Side-chain swaps in a minibinder against an Aeromicrobium DUF1795 protein

The binder covers a surface made of an exposed strand near the target's N-terminus, a neighboring hydrophobic patch and several loops. The target is a DUF1795 domain-containing protein from Aeromicrobium, possibly just one domain of it. All structures and binding outcomes here come from computation, not from measurement.

Target sequence: MAQLPIDLTLRLPDPGWLVADPAELGLPGAAFAATRPEPGAVFAPLLTVSGGLRDATEDVAVVAEESLAVFAEQVADAEVVDRVMSGTPTAPGVSQVLAGRAPLQGRQREVRQAQVVATAPTRDGDRRAVVVFTLTCLAEQLGTLGPQLQTFVASARPEGA

Starting binder sequence: MVKIENQEDKFAKELTKLAVKLYKYARLRSAEEPGSEKFEKYEKLYNETYEKYKEVMEKRRKS

Computed backbone of the complex, before any changes:
Amino acid sequence: MAQLPIDLTLRLPDPGWLVADPAELGLPGAAFAATRPEPGAVFAPLLTVSGGLRDATEDVAVVAEESLAVFAEQVADAEVVDRVMSGTPTAPGVSQVLAGRAPLQGRQREVRQAQVVATAPTRDGDRRAVVVFTLTCLAEQLGTLGPQLQTFVASARPEGA
Amino acid sequence: MVKIENQEDKFAKELTKLAVKLYKYARLRSAEEPGSEKFEKYEKLYNETYEKYKEVMEKRRKS
Repeated sequence: MAQLPIDLTLRLPDPGWLVADPAELGLPGAAFAATRPEPGAVFAPLLTVSGGLRDATEDVAVVAEESLAVFAEQVADAEVVDRVMSGTPTAPGVSQVLAGRAPLQGRQREVRQAQVVATAPTRDGDRRAVVVFTLTCLAEQLGTLGPQLQTFVASARPEGA
Repeated sequence: MVKIENQEDKFAKELTKLAVKLYKYARLRSAEEPGSEKFEKYEKLYNETYEKYKEVMEKRRKS
């Protein structure tokens, strides 16, 4: 099981989200995973949290580009639909929406991955904490679930804060 | 470590098991051609599991 560089307390954005062991969902690189079962769903949405320590001088956009590269290994025609830089000079962030296609139930389906990358300084001034919040869903699910990702990210609190 | 700030929920263990099954059956189904024997097998398992999930969710909503 992967570990985050900081301890976090989070709140699920909707009662339909159910926490599961990332390994049981085939996501051993995540520190947290949840899924949201839906009636007759072609694909159950995933909510994950991952992260690590990075060089404090690294452009946060590098994390977003790495996420795109990973997504491109999983889907066809991966592209960035939207990317917005955020945060402050000492705690920069980036949000993005990725689009691609995958064969599900014999048809090509439009997949979306919405991500929020947040950073925080650490006691070691050479390194900073990076936390990546990811929603993976079908294109038709994004309108409902995108706001839930924002609520989930907004709920994050460092332990002991 | 990640902690979820939740009220205690007596349904959580059962719902988690059902959700993992639903996720796995959907993935297995998605790898099969519609109409094949394996597709129909996983579709049946998915639907049976979903009916149980729906019942437990309804009990939770009413509690």

The 63-residue binder pairs a short strand with the target's Leu8 and Leu10, and lays two helices across the target's Leu18, Leu25 and Pro37. Each variant is made from, and compared with, the best design so far, called the incumbent. Swaps always refer to binder residues.

1. Problem: What does E5Q/A19M do, changing the loop after the strand and the first helix? Solution: Predicted affinity falls, and the incumbent stays. Glu5 forms a salt bridge with the target's Arg11, which neutral glutamine cannot do. Ala19 sits against the target's Leu18, where methionine may lack room. The variant has no reliable modelled pose, and either swap could be responsible.

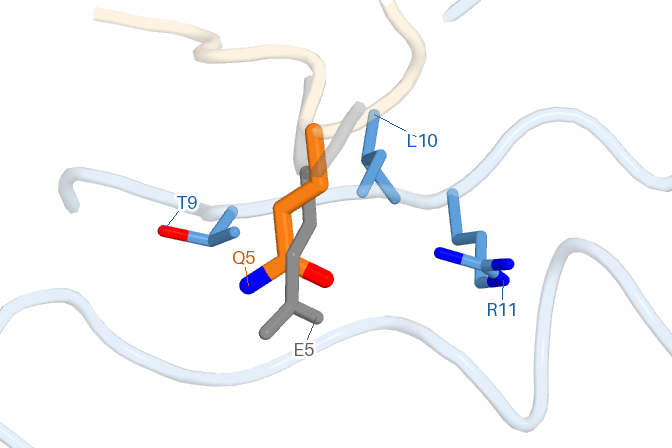
E5Q beside the target's Thr9, Leu10 and Arg11, with the old side chain gray, the new one orange and target residues blue. In every panel, a dashed line is a polar contact in that particular model; a bond that most other predictions lack is treated as absent in the text.

2. Problem: Does it matter if Y50F removes a hydroxyl from the second helix? Solution: Predicted binding is essentially unchanged, so the swap is not kept. Tyr50 lies against the target's Glu38 and Pro39, and phenylalanine holds both while also reaching Pro37. Aromatic rings stack well on prolines, which suggests that the ring does the work here.

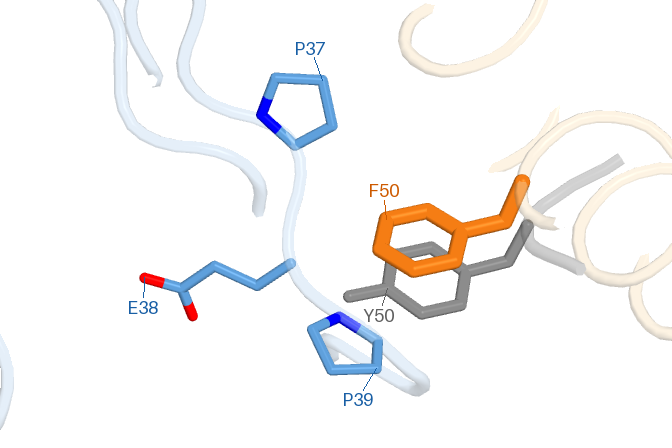
Y50F with the target's Pro37, Glu38 and Pro39.

3. Problem: How does Y50W/R60Y, with both swaps in the second helix, compare? Solution: This variant is less likely to bind, by the model, and is dropped. Tryptophan brings a larger ring to the target's Glu38 and Pro39, while tyrosine replaces an arginine that hydrogen-bonds to the backbone of the target's Pro15. With no dependable pose, the two effects cannot be separated.

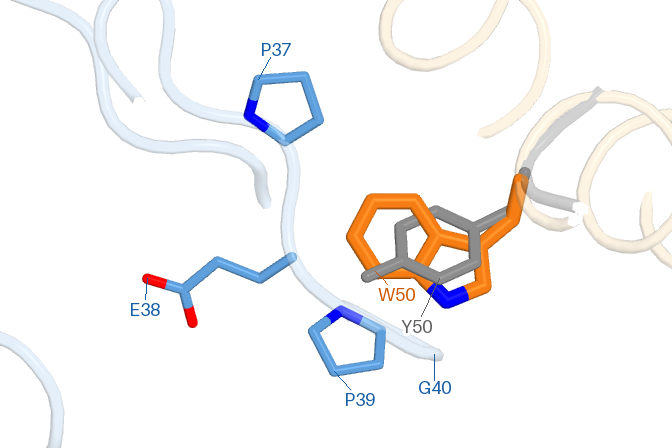
Y50W, overlaid on the incumbent's pose, near the target's Pro37 to Gly40.

4. Problem: What happens when Y23Q trades a ring for an amide in the first helix? Solution: Computed binding goes down, and Tyr23 stays. Its ring rests on the target's Leu25 and Leu46. The variant's placement is uncertain, but a slim, polar glutamine probably covers these leucines poorly.

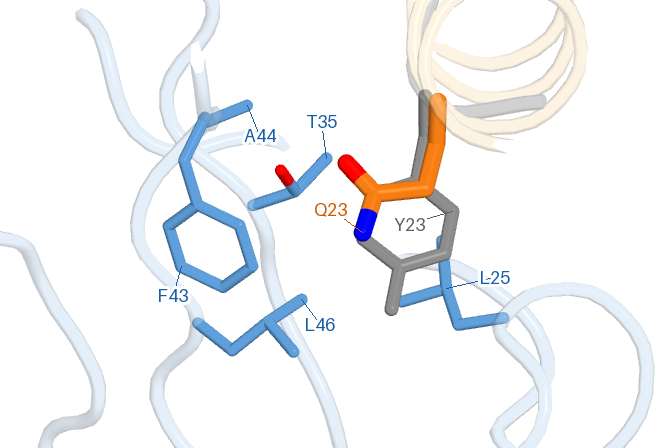
Y23Q among the target's Leu25, Thr35, Phe43, Ala44 and Leu46.

5. Problem: What comes of adding a positive charge to the first helix with V20R? Solution: Predicted binding is reduced, and the swap is discarded. Val20 only grazes the target's Ala20, Glu24 and Leu25. Arginine could in principle pair with that glutamate, but no convincing complex emerges. Its length may be hard to accommodate.

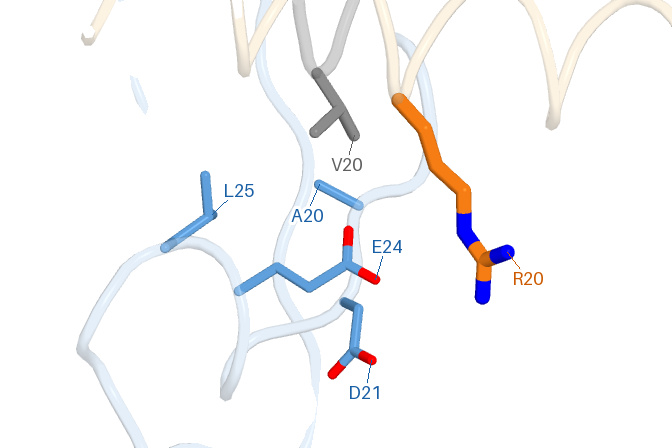
V20R near the target's Ala20, Asp21, Glu24 and Leu25.

6. Problem: Where does E5Y/L15I, in the loop and first helix, leave the design? Solution: Computed binding holds about level, and the incumbent remains. Tyr5 gives up the salt bridge to the target's Arg11 and the backbone bonding to its Leu10, while Ile15 only brushes the Leu18 that leucine rested on. Elsewhere, Tyr23 gains the target's Thr35 and Tyr46 its Pro37 and Glu38, though Tyr50 loses Glu38 and Arg60 loses Pro15. The gains may offset the losses, and the salt bridge appears dispensable.

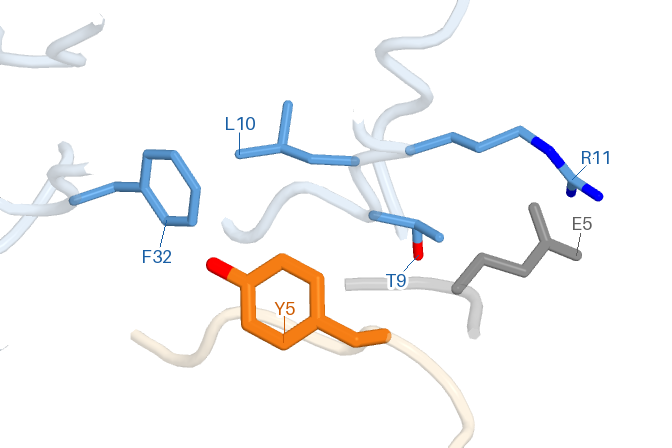
E5Y with the target's Thr9, Leu10, Arg11 and Phe32.

7. Problem: What is the effect of V20H/Y23F, about a turn apart on the first helix? Solution: Predicted affinity hardly moves, and neither swap is adopted. His20 fits against the target's Ala20, Asp21 and Glu24 and hydrogen-bonds to the Asp21 backbone. Phe23 keeps the target's Leu25 and Leu46, suggesting that the ring matters more than the hydroxyl. The binder's Met57 also reaches the target's Pro15, yet the extra contacts bring no clear gain.

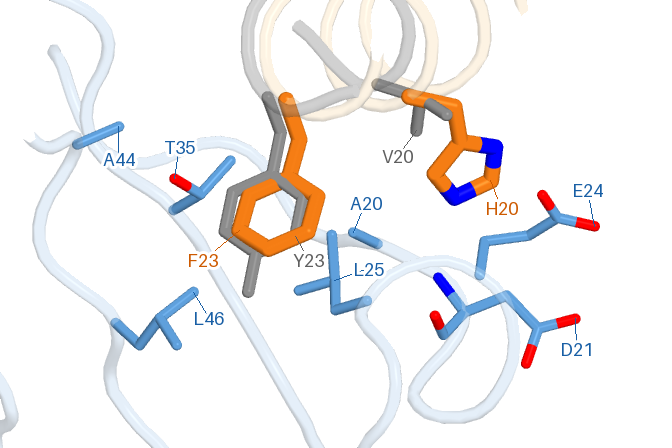
V20H/Y23F with the target's Ala20, Asp21, Glu24, Leu25 and Leu46.

8. Problem: How does R60Y fare alone, near the end of the second helix? Solution: By the model, the variant is less likely to bind, so Arg60 stays. Tyrosine may be too rigid to mimic arginine's reach to the backbone of the target's Pro15, though there is no trustworthy pose to check. Variant 6 loses that hydrogen bond without net cost, so the bond may not be the whole explanation. This swap could also account for variant 3.

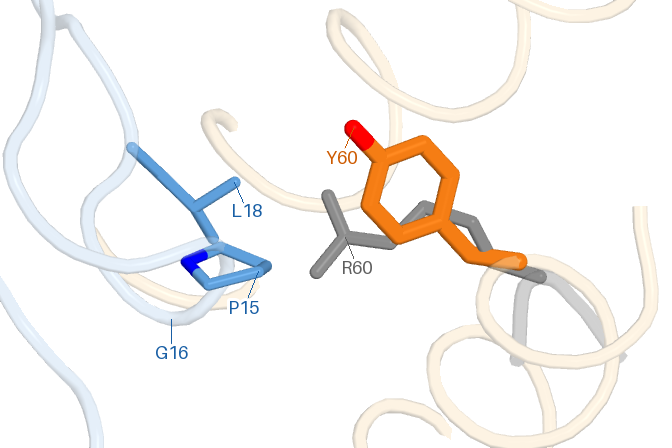
R60Y, superimposed on the incumbent's pose, by the target's Pro15, Gly16 and Leu18.

9. Problem: What follows from E5Q/T16V, which neutralizes the loop position and removes a hydroxyl from the first helix? Solution: Predicted affinity falls, and both swaps are set aside. Valine has threonine's shape but cannot repeat its hydrogen bond to the backbone of the target's Val19. Glutamine again forfeits the charge facing the target's Arg11. The pose is unresolved, and neither swap can be singled out.

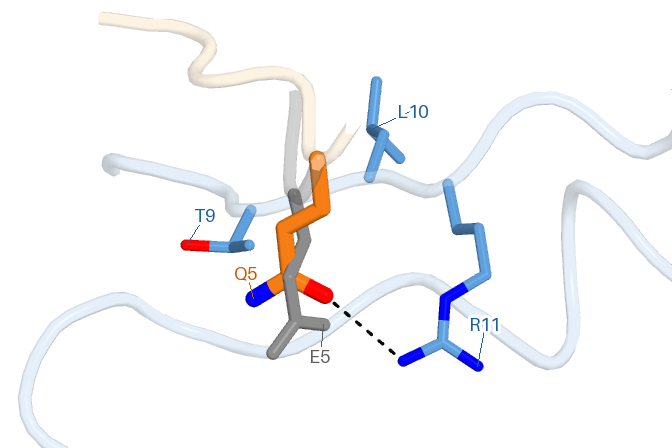
E5Q next to the target's Thr9, Leu10 and Arg11.

10. Problem: With one swap in each helix, how does L15I/Y50P do? Solution: Computed binding goes down, leaving the incumbent in place. Isoleucine alters the branching beside the target's Leu18, a change tolerated in variant 6. Proline is the likelier cause, since it removes the ring from the target's Glu38 and Pro39 and tends to kink helices. No firm pose is available to confirm this.

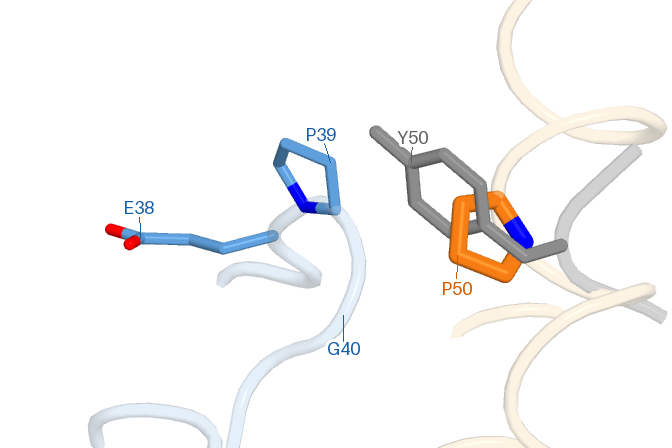
Y50P, laid over the incumbent's pose, near the target's Glu38, Pro39 and Gly40.

11. Problem: And I4L/Y50P, pairing that proline with a swap in the strand? Solution: Predicted affinity falls steeply, and the variant is rejected. Ile4 nestles among the target's Leu10, Leu12 and Phe32. Leucine is similarly hydrophobic but differently shaped, and less suited to strands. The drop exceeds that of variant 10, hinting that isoleucine's shape matters, although the proline and the lack of a settled pose cloud the comparison.

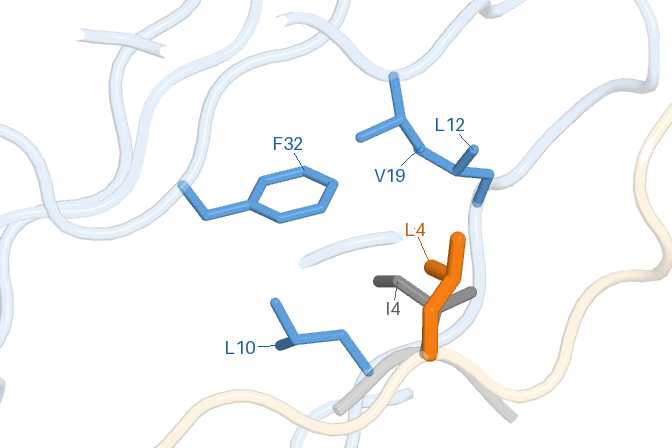
I4L among the target's Leu10, Leu12, Val19 and Phe32.

12. Problem: What about I4R/L15W, which enlarges side chains in the strand and first helix? Solution: Predicted binding is reduced, so nothing carries forward. Arginine brings a charge to the greasy patch formed by the target's Leu10, Leu12 and Phe32, and tryptophan adds bulk beside its Leu18. Either could explain why the model cannot place this variant with confidence.

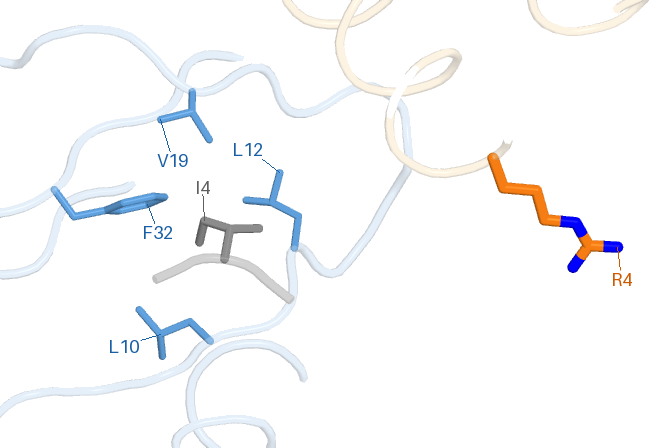
I4R, overlaid on the incumbent's pose, with the target's Leu10, Leu12, Val19 and Phe32.

13. Problem: How does the design respond to V20Y/F39Y, a new tyrosine in each helix? Solution: It is less likely to bind, by the model, and the incumbent stands. Tyr20 puts a large ring where valine skims the target's Ala20, Glu24 and Leu25. Tyr39 adds a hydroxyl to a ring that leans on the target's Gln105. The pose is doubtful, and the cause stays open.

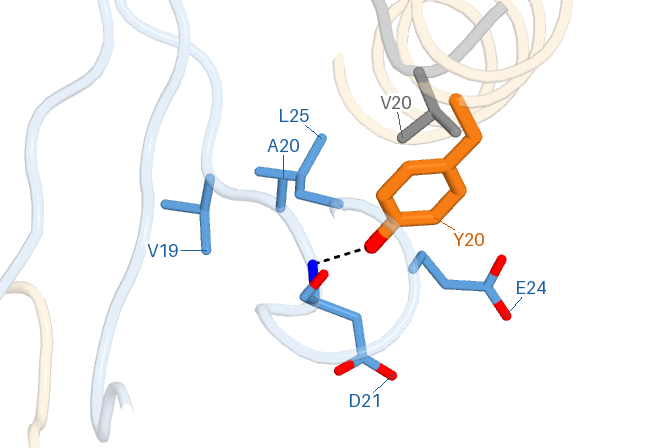
V20Y by the target's Val19, Ala20, Asp21, Glu24 and Leu25.

14. Problem: What does V20F do by itself in the first helix? Solution: Computed binding goes down, and valine is retained. No reliable pose shows how the ring meets the target's Ala20, Glu24 and Leu25. Arginine, tyrosine and phenylalanine all appear at this position in weaker-predicted variants, whereas the smaller histidine appears in a neutral one, so space may be limited.

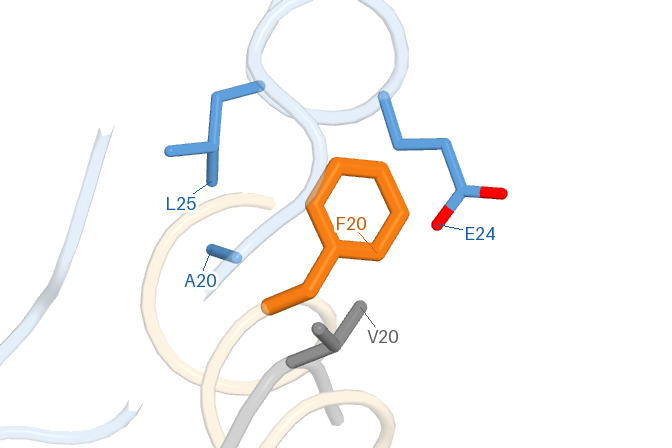
V20F facing the target's Ala20, Glu24 and Leu25.

15. Problem: What results from Q7N/Y50F, which shortens a loop amide and revisits the second helix? Solution: Predicted affinity rises sharply, and this variant becomes the incumbent. Gln7 has no lasting target contact, and Asn7 just grazes the target's Val19. Phe50 again covers the target's Pro37, Glu38 and Pro39. The binder's Val2 gains the target's Ala31 and Val20 settles onto its Ala20 and Leu25, while Arg60 lets go of Pro15. Since Y50F alone is neutral, the gain points to Q7N or the combination. Asn7's faint contact cannot explain it, but asparagine may reshape the loop and seat the strand and helix better.

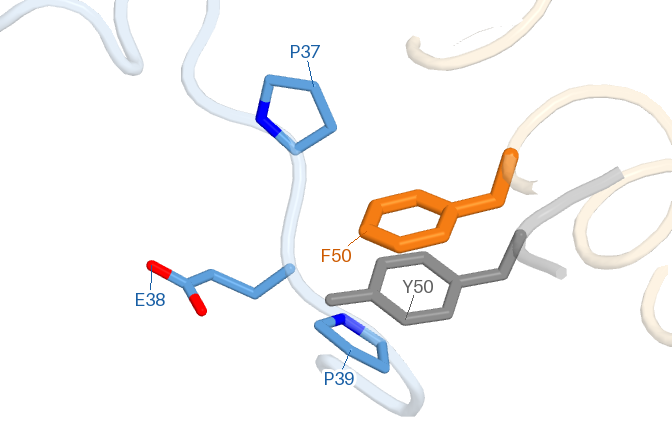
Y50F against the target's Pro37, Glu38 and Pro39.

16. Problem: What happens when K3Q removes a charge from the strand? Solution: Computed binding goes down by a large margin, so Lys3 stays. Glutamine keeps the backbone pairing with the target's Leu8 and Leu10 but loses the salt bridge to its Glu159. The new packing of Val2 and Val20 also disappears, although Thr16 and Arg60 regain hydrogen bonds to the target's Val19 and Pro15. Lysine's charge may help hold the binder in the favored position.

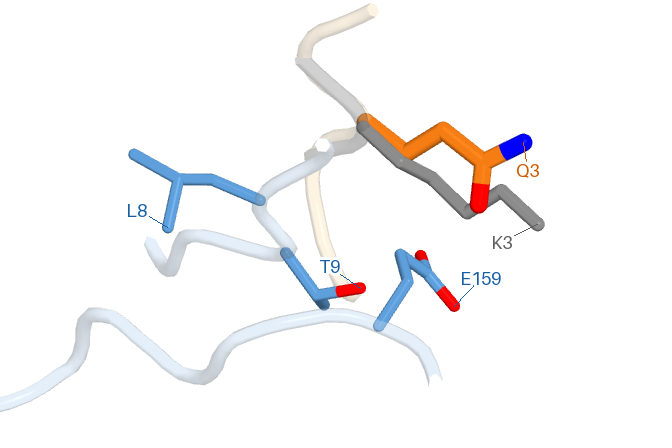
K3Q with the target's Leu8, Thr9 and Glu159.

17. Problem: How does T16K, a longer, charged side chain in the first helix, fare? Solution: Predicted binding is improved, and the swap is kept. In the incumbent, Thr16 lies only loosely near the target's Val19, Ala20 and Asp21. Lysine rests against Val19, probably using its hydrocarbon stem. The gain comes even though Arg27 loses the target's Phe43 and Ala44, and Ser30 its hydrogen bond to the target's Val42.

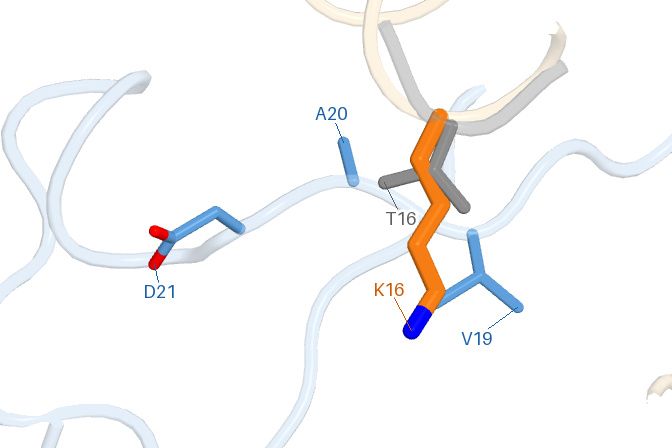
T16K near the target's Val19, Ala20 and Asp21.

The best design overall carries Q7N/T16K/Y50F. Its predicted binding is far better than the starting design's, and its interface is modelled with confidence.

Final binder sequence: MVKIENNEDKFAKELKKLAVKLYKYARLRSAEEPGSEKFEKYEKLYNETFEKYKEVMEKRRKS

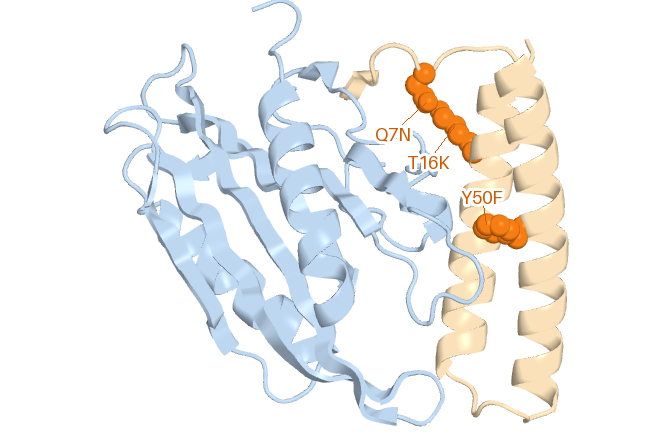
The final complex, with the target pale blue, the binder pale orange and the side chains that differ from the start as orange spheres.

The predictions favor a binder whose first residues pair backbone to backbone with the target's Leu8 and Leu10, with Val2 and Ile4 covering the hydrophobic patch around the target's Phe32. They prefer lysine to glutamine at binder position 3, although its salt bridge is not a steady feature of the final model. Asparagine at 7 is favored alongside phenylalanine at 50.

On the helices, the predictions favor lysine at 16 against the target's Val19, a compact side chain at 20, and aromatic rings at 23 for the target's Leu25 and Leu46 and at 50 for its Pro37 to Pro39. Binder residues Ala19, Leu22, Tyr53, Ser30 and Phe39 add packing against the target's Leu18, Pro37, Leu104 and Gln105.

The predictions disfavor arginine or phenylalanine at 20, glutamine at 23 and tyrosine at 60. Proline at 50, glutamine at 5 and replacements for Ile4 also look unfavorable, though they appear only in pairs. Extra contacts alone do not ensure better predicted binding.